Stepwise mutation of an antibody Fv against elongation factor P

The target is elongation factor P from Maritimibacter sp.

Target sequence: MRTILIANERYRTTAGSLAAVFALLAPGAALADRIDGAWCAPDGTQRVTIDGPEITLGSGTVVTGQYTRHEFLYTAPEGASDAGTEIYMRQLGEQDVDVYRDTDPPERWHRCQAVVS

Starting Fv, with the heavy chain (HC) and light chain (LC) each numbered sequentially: VH: DVQLQESGPSLVKPSQTLSLTCSVTGDSITFGAWSWIRKFPGNRLEYMGYVEFDGDTYYNPSLKSRISITRDTSKNQYYLDLNSVTTEDTATYYCANGIRGYWGQGTLVTVSA VL: DIVLTQSPATLSVTPGNSVSLSCRASQSVSNLLHWYQQKSHESPRLLIKFASTRASGIPSRFSGSGSGTDFTLSINSVETEDFGMYFCQQTLQDPTTFGGGTKLEIK

A model of the two together, with the target as the first chain:
């Protein structure tokens, strides 16, 4: 269970500071799977989208959280049904993240799939 | 069942490189984060670093110039190399996946002339 | 680095009595604080995760509480198999750090 939580750690990570070095050394290392993007609950009722230190909730509310390459931590905002809940997300694979709400056991979320018409 | 097993030498001379292997069964190292942790005499634990599902690594700054963690996904193994050891590196070394609470049995490595 | 200070360093207890072990962080770690037990010649065993959630298979006599900087592991009615070392760990900030441990021993 691992978290680095500084809003601007992106500038201090090897990926952020060494993008040119990664282009010379290892394709995809700095651009490897990150927690950014859309994550969906297994029951299909919840969706969040991470873009750097900002997370957009299913309501459209944008919250600033604590963000690293594979982790995100935020507090559910006022006005949400779960306001005040501490939510910790830990990425476990390219398609998998565990989502912890306060001290509850984690729920495994997955990247959202494209909507089929 | 997930199992982690450390292997490698139990005795290393000062200035040499300590090299250990963690063999993982029951889970893929392409999922989660896979760590090395050591326990010194006197029960002090030190987190050394990890390799993640995508091959990204983190090293404790106290070891950054001496440590390397690598993996072979085809063998489902990951490795610790610690360069230029001294007697202060004598410890029991564990491989672990702390998120899932899995630890190997540990292997005592003594650094002695 | 976030320093975790565990107290007491040694705790002597008669089986059947209850004890509390303290872990204090040098800065807030939210609820990202975990407890391990390590008996002689064994690997560490995760007891409590996220301050208060028991890990799978952990007896209910173990409980955790606290948030931020002050955390407590409680053991109600200590059993003979509970003697050993107890460590706290924070995972909020890299490097992940451990406390110095509390030795629980028979009185």
């Amino acid at each position: 269970m691992r978290t680095i939580l500084i809003a601007n750690e992106r500038y201090r990570t090897t990926a952020g500071s060494l993008a040119a070095v990664f282009a010379l050394l290892a394709p995809g290392a700095a651009l490897a799977d990150r927690i950014d993007g859309a994550w969906c609950a297994p029951d299909g009722t919840q969706r969040v989208t991470i873009d750097g230190p900002e997370i957009t909730l299913g309501s459209g509310t944008v919250v600033t959280g604590q963000y690293t390459r594979h982790e995100f931590l935020y507090t559910a905002p006022e006005g949400a049904s779960d306001a005040g809940t501490e939510i910790y997300m830990r990425q476990l694979g390219e398609q998998d993240v565990d989502v912890y709400r306060d001290t509850d056991p984690p729920e495994r979320w997955h990247r959202c799939q494209a909507v089929v018409s | 069942d997930v199992q982690l097993q450390e292997s490698g030498p139990s005795l290393v001379k000062p200035s040499q490189t300590l090299s250990l292997t963690c063999s993982v069964t029951g889970d893929s190292i392409t999922f989660g984060a896979w760590s090395w942790i050591r326990k010194f005499p006197g029960n002090r634990l030190e987190y050394m670093g990890y390799v993640e599902f995508d091959g990204d690594t983190y090293y404790n700054p106290s070891l950054k110039s001496r440590i390397s963690i690598t993996r072979d996904t085809s063998k489902n193994q990951y490795y610790l190399d610690l360069n230029s050891v001294t007697t202060e590196d004598t410890a029991t070394y564990y491989c672990a996946n702390g998120i899932r609470g899995y630890w190997g049995q540990g292997t005592l490595v003594t650094v002695s002339a | 680095d976030i320093v975790l200070t565990q107290s007491p360093a040694t705790l002597s207890v008669t089986p059947g009595n209850s004890v509390s072990l303290s872990c204090r962080a040098s800065q807030s770690v939210s609820n990202l604080l975990h407890w391990y037990q390590q008996k002689s010649h064994e690997s560490p065993r995760l007891l409590i995760k996220f301050a208060s959630t028991r890990a799978s298979g952990i007896p209910s006599r173990f409980s955790g509480s606290g948030s931020g900087t002050d955390f407590t592991l409680s053991i109600n009615s200590v059993e003979t198999e509970d003697f050993g070392m107890y460590f706290c760990q924070q995972t909020l900030q890299d490097p992940t750090t451990f406390g110095g441990g509390t030795k629980l021993e028979i009185k």

All structures and binding outcomes described here are computed predictions, not experimental measurements.

Step 1 combines HC D54E/I99Q with LC H34P, and this variant is predicted to bind more weakly than the parent sequence, here the starting Fv. The mutations lengthen an acid in CDR-H2, make a CDR-H3 residue polar and put proline in CDR-L1. Neither Fv can be placed reliably on the target, so contacts cannot explain the loss. The set is discarded.

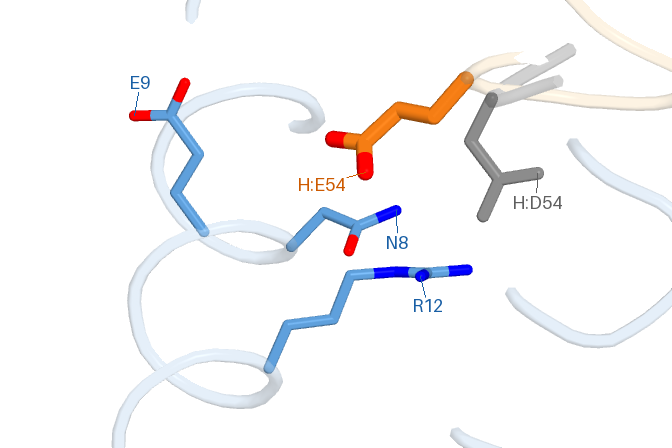
HC D54E near target Asn8, Glu9 and Arg12, with the old binder overlaid on the new pose, the old side chain gray, the new one orange and target residues blue. Dashes in these pictures mark polar contacts in a single prediction; some don't hold up in repeat predictions, and the text doesn't count them.

In step 2, where HC F31R/D54R/G98A is introduced, predicted affinity slips. CDR-H1 and CDR-H2 each gain a positive charge, and CDR-H3 loses a flexible glycine. The binding mode remains uncertain, and none of the mutations is kept.

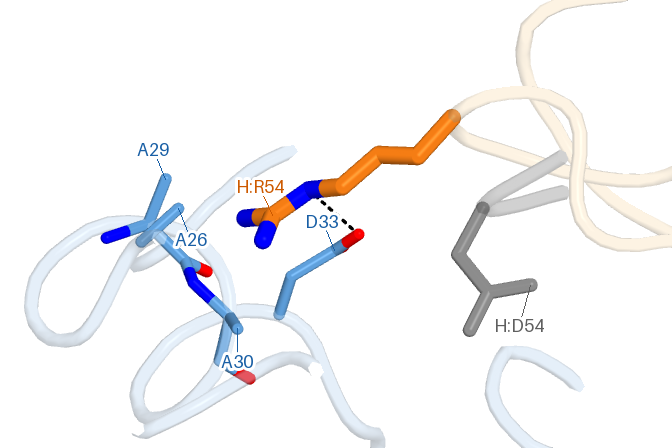
HC D54R with target Ala26, Ala29, Ala30 and Asp33, the old binder superposed on the new pose.

Step 3 makes LC S52I. Judged against the parent sequence, the variant's modelled hold on the target is looser. A branched hydrophobic group replaces a small hydroxyl side chain in CDR-L2, but there is no dependable interface from which to infer a cause. Serine stays.

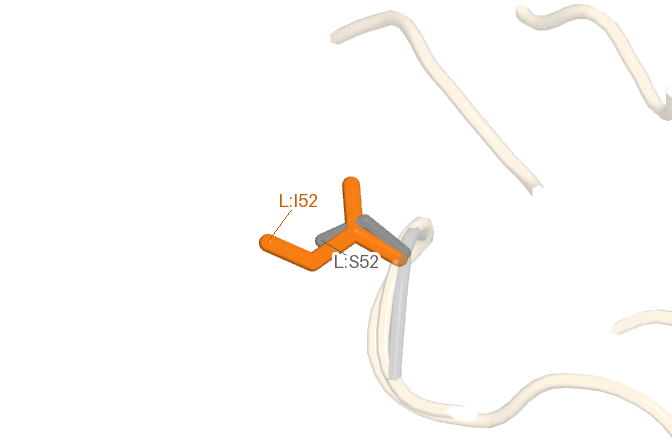
LC S52I, with the old binder overlaid on the new pose and no target residue near enough to draw.

Step 4, HC E52D with LC L32E/F50Y, looks like a setback in the predictions. It shortens a CDR-H2 acid and adds polarity to hydrophobic positions in CDR-L1 and CDR-L2. The complex is again too uncertain to interpret, and the parent sequence stands.

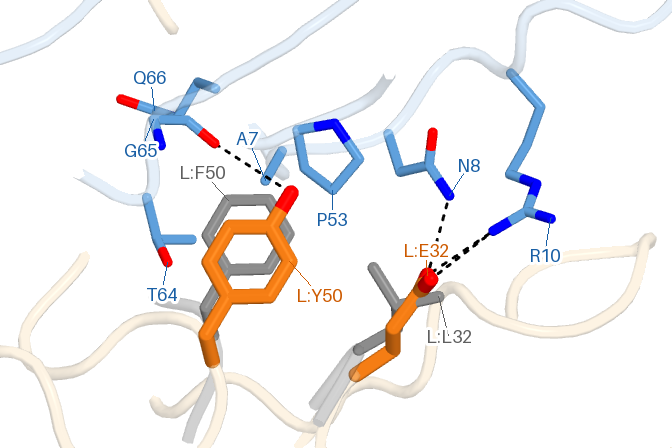
LC L32E/F50Y near target Asn8, Arg10, Pro53, Thr64 and Gln66, the old binder superposed on the new pose.

In the HC D54S variant of step 5, computed binding is weaker than in the parent sequence. This single mutation suggests that the CDR-H2 aspartate is useful, although no target partner can yet be assigned to it. HC Asp54 is retained.

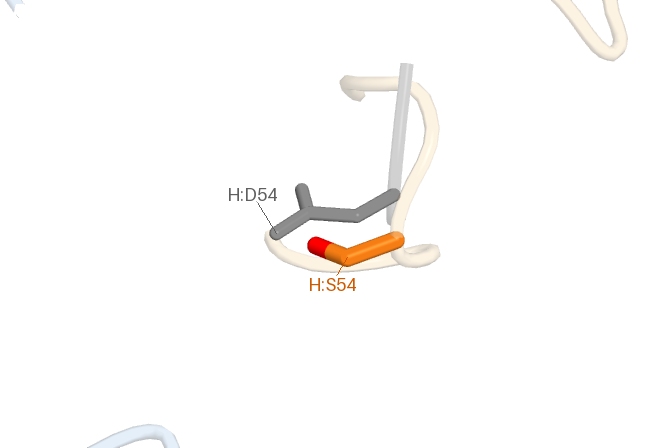
HC D54S, with the old binder overlaid on the new pose and no target residue within drawing range.

With LC N31F in step 6, predicted affinity climbs sharply. The Fv, previously without a reliable placement, now adopts a defined one, and the new CDR-L1 phenylalanine lies against target Glu86, Tyr88, Tyr100 and Asp102. An aromatic ring probably covers this tyrosine-rich surface better than a small polar amide, giving the Fv an anchor. The variant becomes the parent sequence.

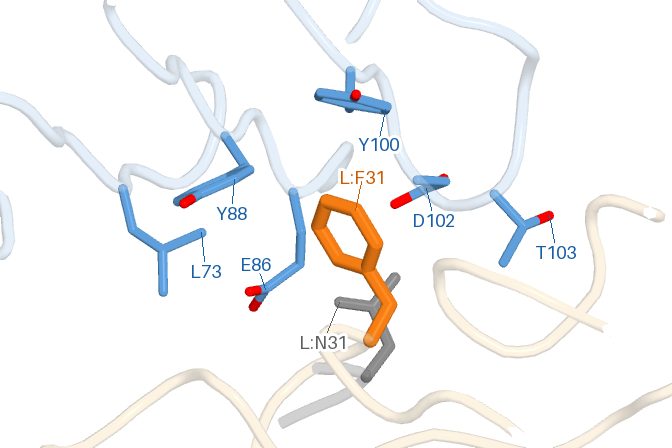
LC N31F among target Leu73, Glu86, Tyr88, Tyr100, Asp102 and Thr103.

Step 7 joins HC Y50W/D56S to LC T53I, and the modelled hold is about as firm as that of the parent sequence. In CDR-H2, HC Trp50 reaches target Arg2, whereas the tyrosine had no stable partner. HC Ser56 stays against target Arg69 but lacks the aspartate's salt bridge. In CDR-L2, LC Ile53 trades a hydrogen bond to the target Thr103 backbone for packing against target Tyr100, Thr103 and Asp104. Gains and losses may cancel, and the set is not adopted.

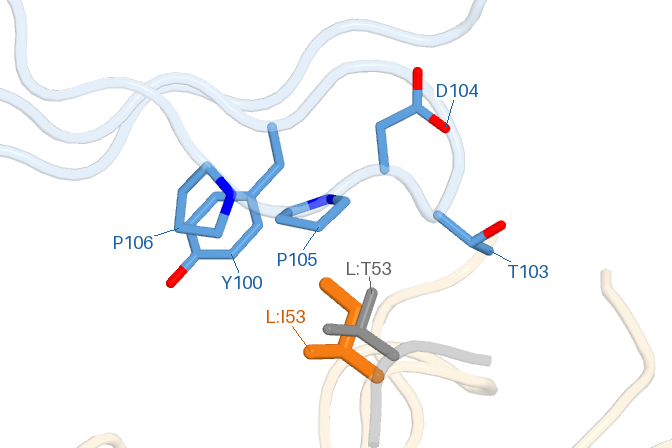
LC T53I beside target Tyr100, Thr103, Asp104, Pro105 and Pro106.

The HC F31Y mutant of step 8 looks essentially unchanged in predicted binding. In CDR-H1, HC Phe31 rests against target Leu92, Asp96 and Arg108. With a shift in pose, the tyrosine lies against target Leu92, Gly93 and Asp96 and hydrogen-bonds to Asp96 and Arg108. These bonds may only repay the cost of removing water from the polar groups. The parent sequence keeps phenylalanine.

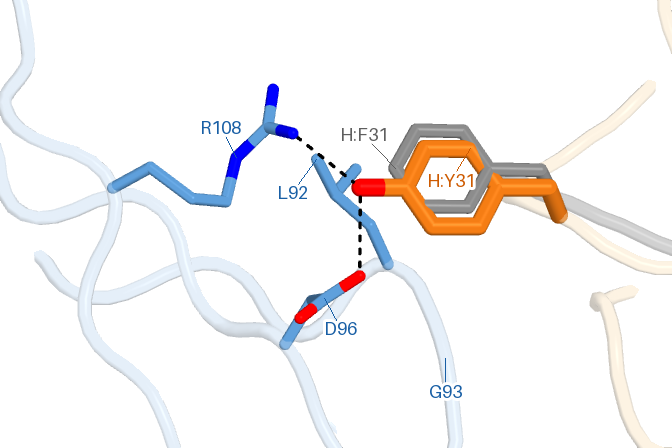
HC F31Y with target Leu92, Gly93, Asp96 and Arg108.

Step 9 combines HC F31R with LC S30D/F31N, and predicted binding is far weaker than in the parent sequence. The Fv no longer has a reliable placement. Reverting LC Phe31 is a likely cause, given step 6. In addition, LC Asp30 puts an acid where serine hydrogen-bonded to target Glu86, and HC Arg31 puts a positive charge where the ring met target Arg108, so repulsion may contribute. The set is discarded.

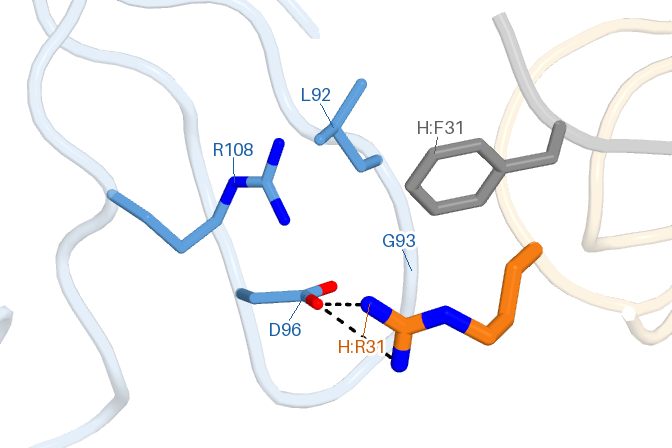
HC F31R shown with target Leu92, Gly93, Asp96 and Arg108.

Where HC F31L is made in step 10, computed affinity drops. Leucine keeps the contact with target Leu92 but not those with Asp96 and Arg108. The pose moves, and HC Glu52 loses its hydrogen bond to target His70. A smaller aliphatic group seems unable to span the patch that a ring covers, and the mutation is not kept.

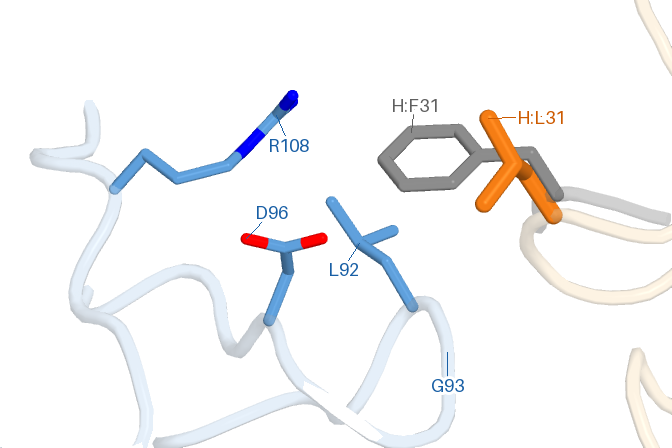
HC F31L beside target Leu92, Gly93, Asp96 and Arg108.

Step 11 makes HC D54T. Against the parent sequence, its predicted hold is much looser. The aspartate forms a salt bridge with target Arg69 and a hydrogen bond with target His70, despite lying close to the like-charged target Asp33. Threonine retains only the packing against Asp33, and in the shifted pose HC Glu52 loses its salt bridge to target Arg90. This polar network apparently outweighs any relief from repulsion, so aspartate stays.

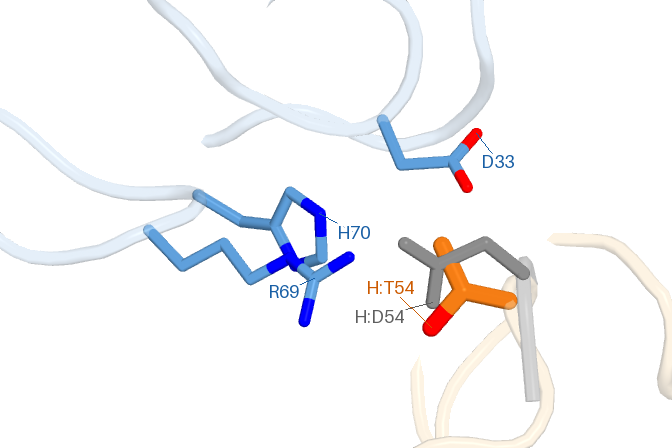
HC D54T with target Asp33, Arg69 and His70.

Step 12, LC L92K, looks neutral in the predictions. The CDR-L3 leucine only grazes target Gln66 and Leu73. In an altered pose, lysine packs against both and hydrogen-bonds to Gln66, including through backbone. The added contacts bring no clear benefit, perhaps because ordering a flexible side chain is costly. Leucine is retained.

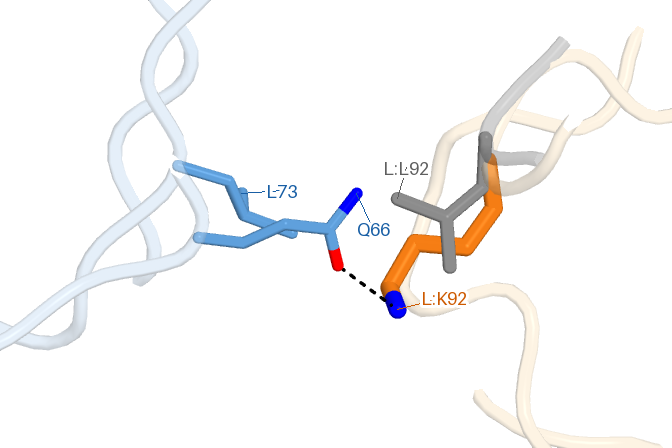
LC L92K next to target Gln66 and Leu73.

In step 13, the variant carrying HC F31I/D56N and LC Q93N is predicted to bind more weakly than the parent sequence. Of the ring's former partners, HC Ile31 keeps only marginal contact with target Leu92. HC Asn56 still meets target Arg69 but cannot form the salt bridge, and the bridge from HC Glu52 to target Arg90 also disappears. LC position 93 in CDR-L3 has no persistent contact before or after, so the HC mutations are the likelier cause. The set is dropped.

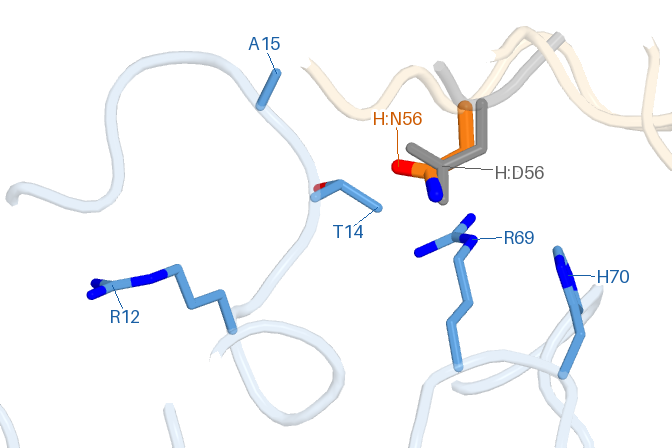
HC D56N near target Arg12, Thr14, Ala15, Arg69 and His70.

With HC I99P and LC S52P/T53F in step 14, predicted affinity rises. LC Phe53 replaces the threonine's hydrogen bond to the target backbone with packing along the target loop of Asp102, Thr103 and Asp104. Neither proline engages the target steadily, whereas HC Ile99 brushed target Arg90 and Tyr100, and LC Ser52 lay against target Thr103. As the pose adjusts, framework LC Lys49 gains a salt bridge to target Asp104, while HC Asp54 loses its bridge to target Arg69. Better coverage of the acidic loop may explain the gain, although no mutation is isolated. All three enter the parent sequence.

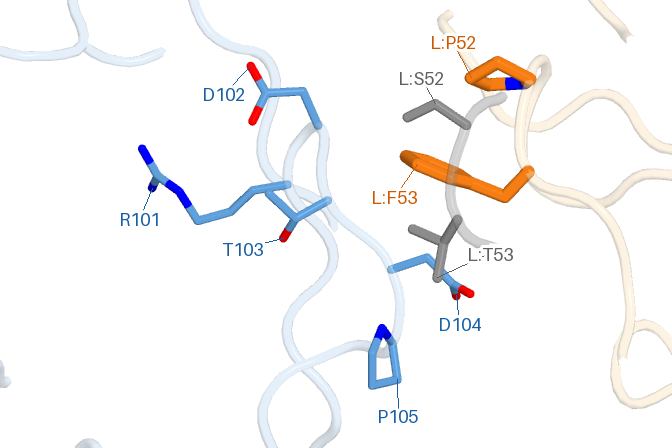
LC S52P/T53F along target Arg101, Asp102, Thr103, Asp104 and Pro105.

Step 15 introduces HC F31Y/P99V/G101L, and the modelled hold is firmer than that of the parent sequence. In a shifted pose, HC Val99 packs against target Arg90 and Leu92, where proline had no lasting contact. HC Tyr31 again adds contact with target Gly93 and hydrogen bonds to target Asp96 and Arg108. HC position 101 in CDR-H3 has no stable partner as either glycine or leucine. Because F31Y alone is neutral in step 8, the valine is a plausible contributor, but combined or indirect effects cannot be excluded. The set is kept.

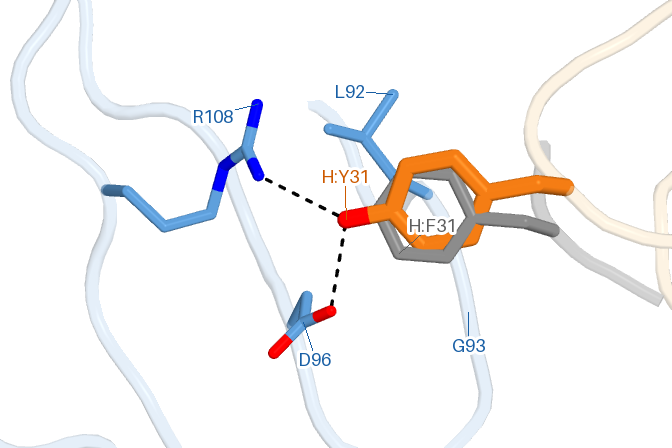
HC F31Y facing target Leu92, Gly93, Asp96 and Arg108.

The step 15 variant is the best design overall. It differs from the start by HC F31Y/I99V/G101L and LC N31F/S52P/T53F, has a confidently modelled interface and is predicted to bind far better.

Final sequence: VH: DVQLQESGPSLVKPSQTLSLTCSVTGDSITYGAWSWIRKFPGNRLEYMGYVEFDGDTYYNPSLKSRISITRDTSKNQYYLDLNSVTTEDTATYYCANGVRLYWGQGTLVTVSA VL: DIVLTQSPATLSVTPGNSVSLSCRASQSVSFLLHWYQQKSHESPRLLIKFAPFRASGIPSRFSGSGSGTDFTLSINSVETEDFGMYFCQQTLQDPTTFGGGTKLEIK

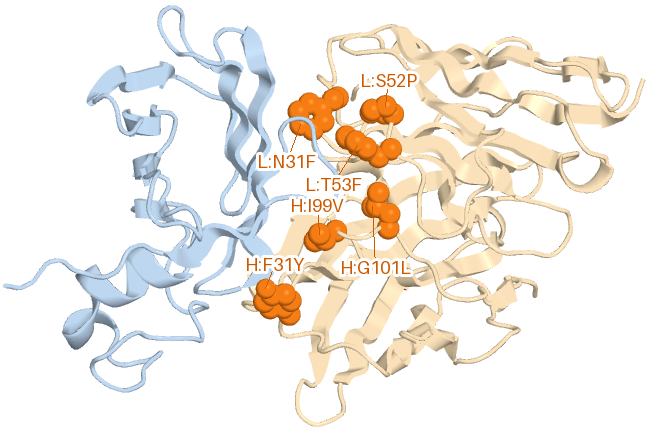
The whole final complex, with the target pale blue, the binder pale orange and side chains that differ from the start as orange spheres.

Against this target, the predictions most clearly favor an aromatic anchor on target Tyr88 and Tyr100, supplied by LC Phe31 and supported by LC Leu32 and Phe50. They also favor phenylalanine or tyrosine at HC position 31, spanning target Leu92, Asp96 and Arg108. Target Leu92 is further engaged by HC Phe53, HC Val99 and a backbone hydrogen bond with HC Gly32. On the target's acidic Asp102 to Asp104 loop, the favored design places LC Phe53 and the positive LC Lys49, although the evidence for LC Phe53, like that for HC Val99, comes only from combined mutations.

In CDR-H2, the predictions favor keeping the acids HC Glu52, Asp54 and Asp56 opposite target Arg90, His70 and Arg69, respectively, with the strongest evidence for HC Asp54. They disfavor replacing that aspartate, returning LC position 31 to a small amide, or exchanging the ring at HC position 31 for an aliphatic side chain. Extra hydrogen bonds alone, as with LC Lys92, do not ensure a predicted gain.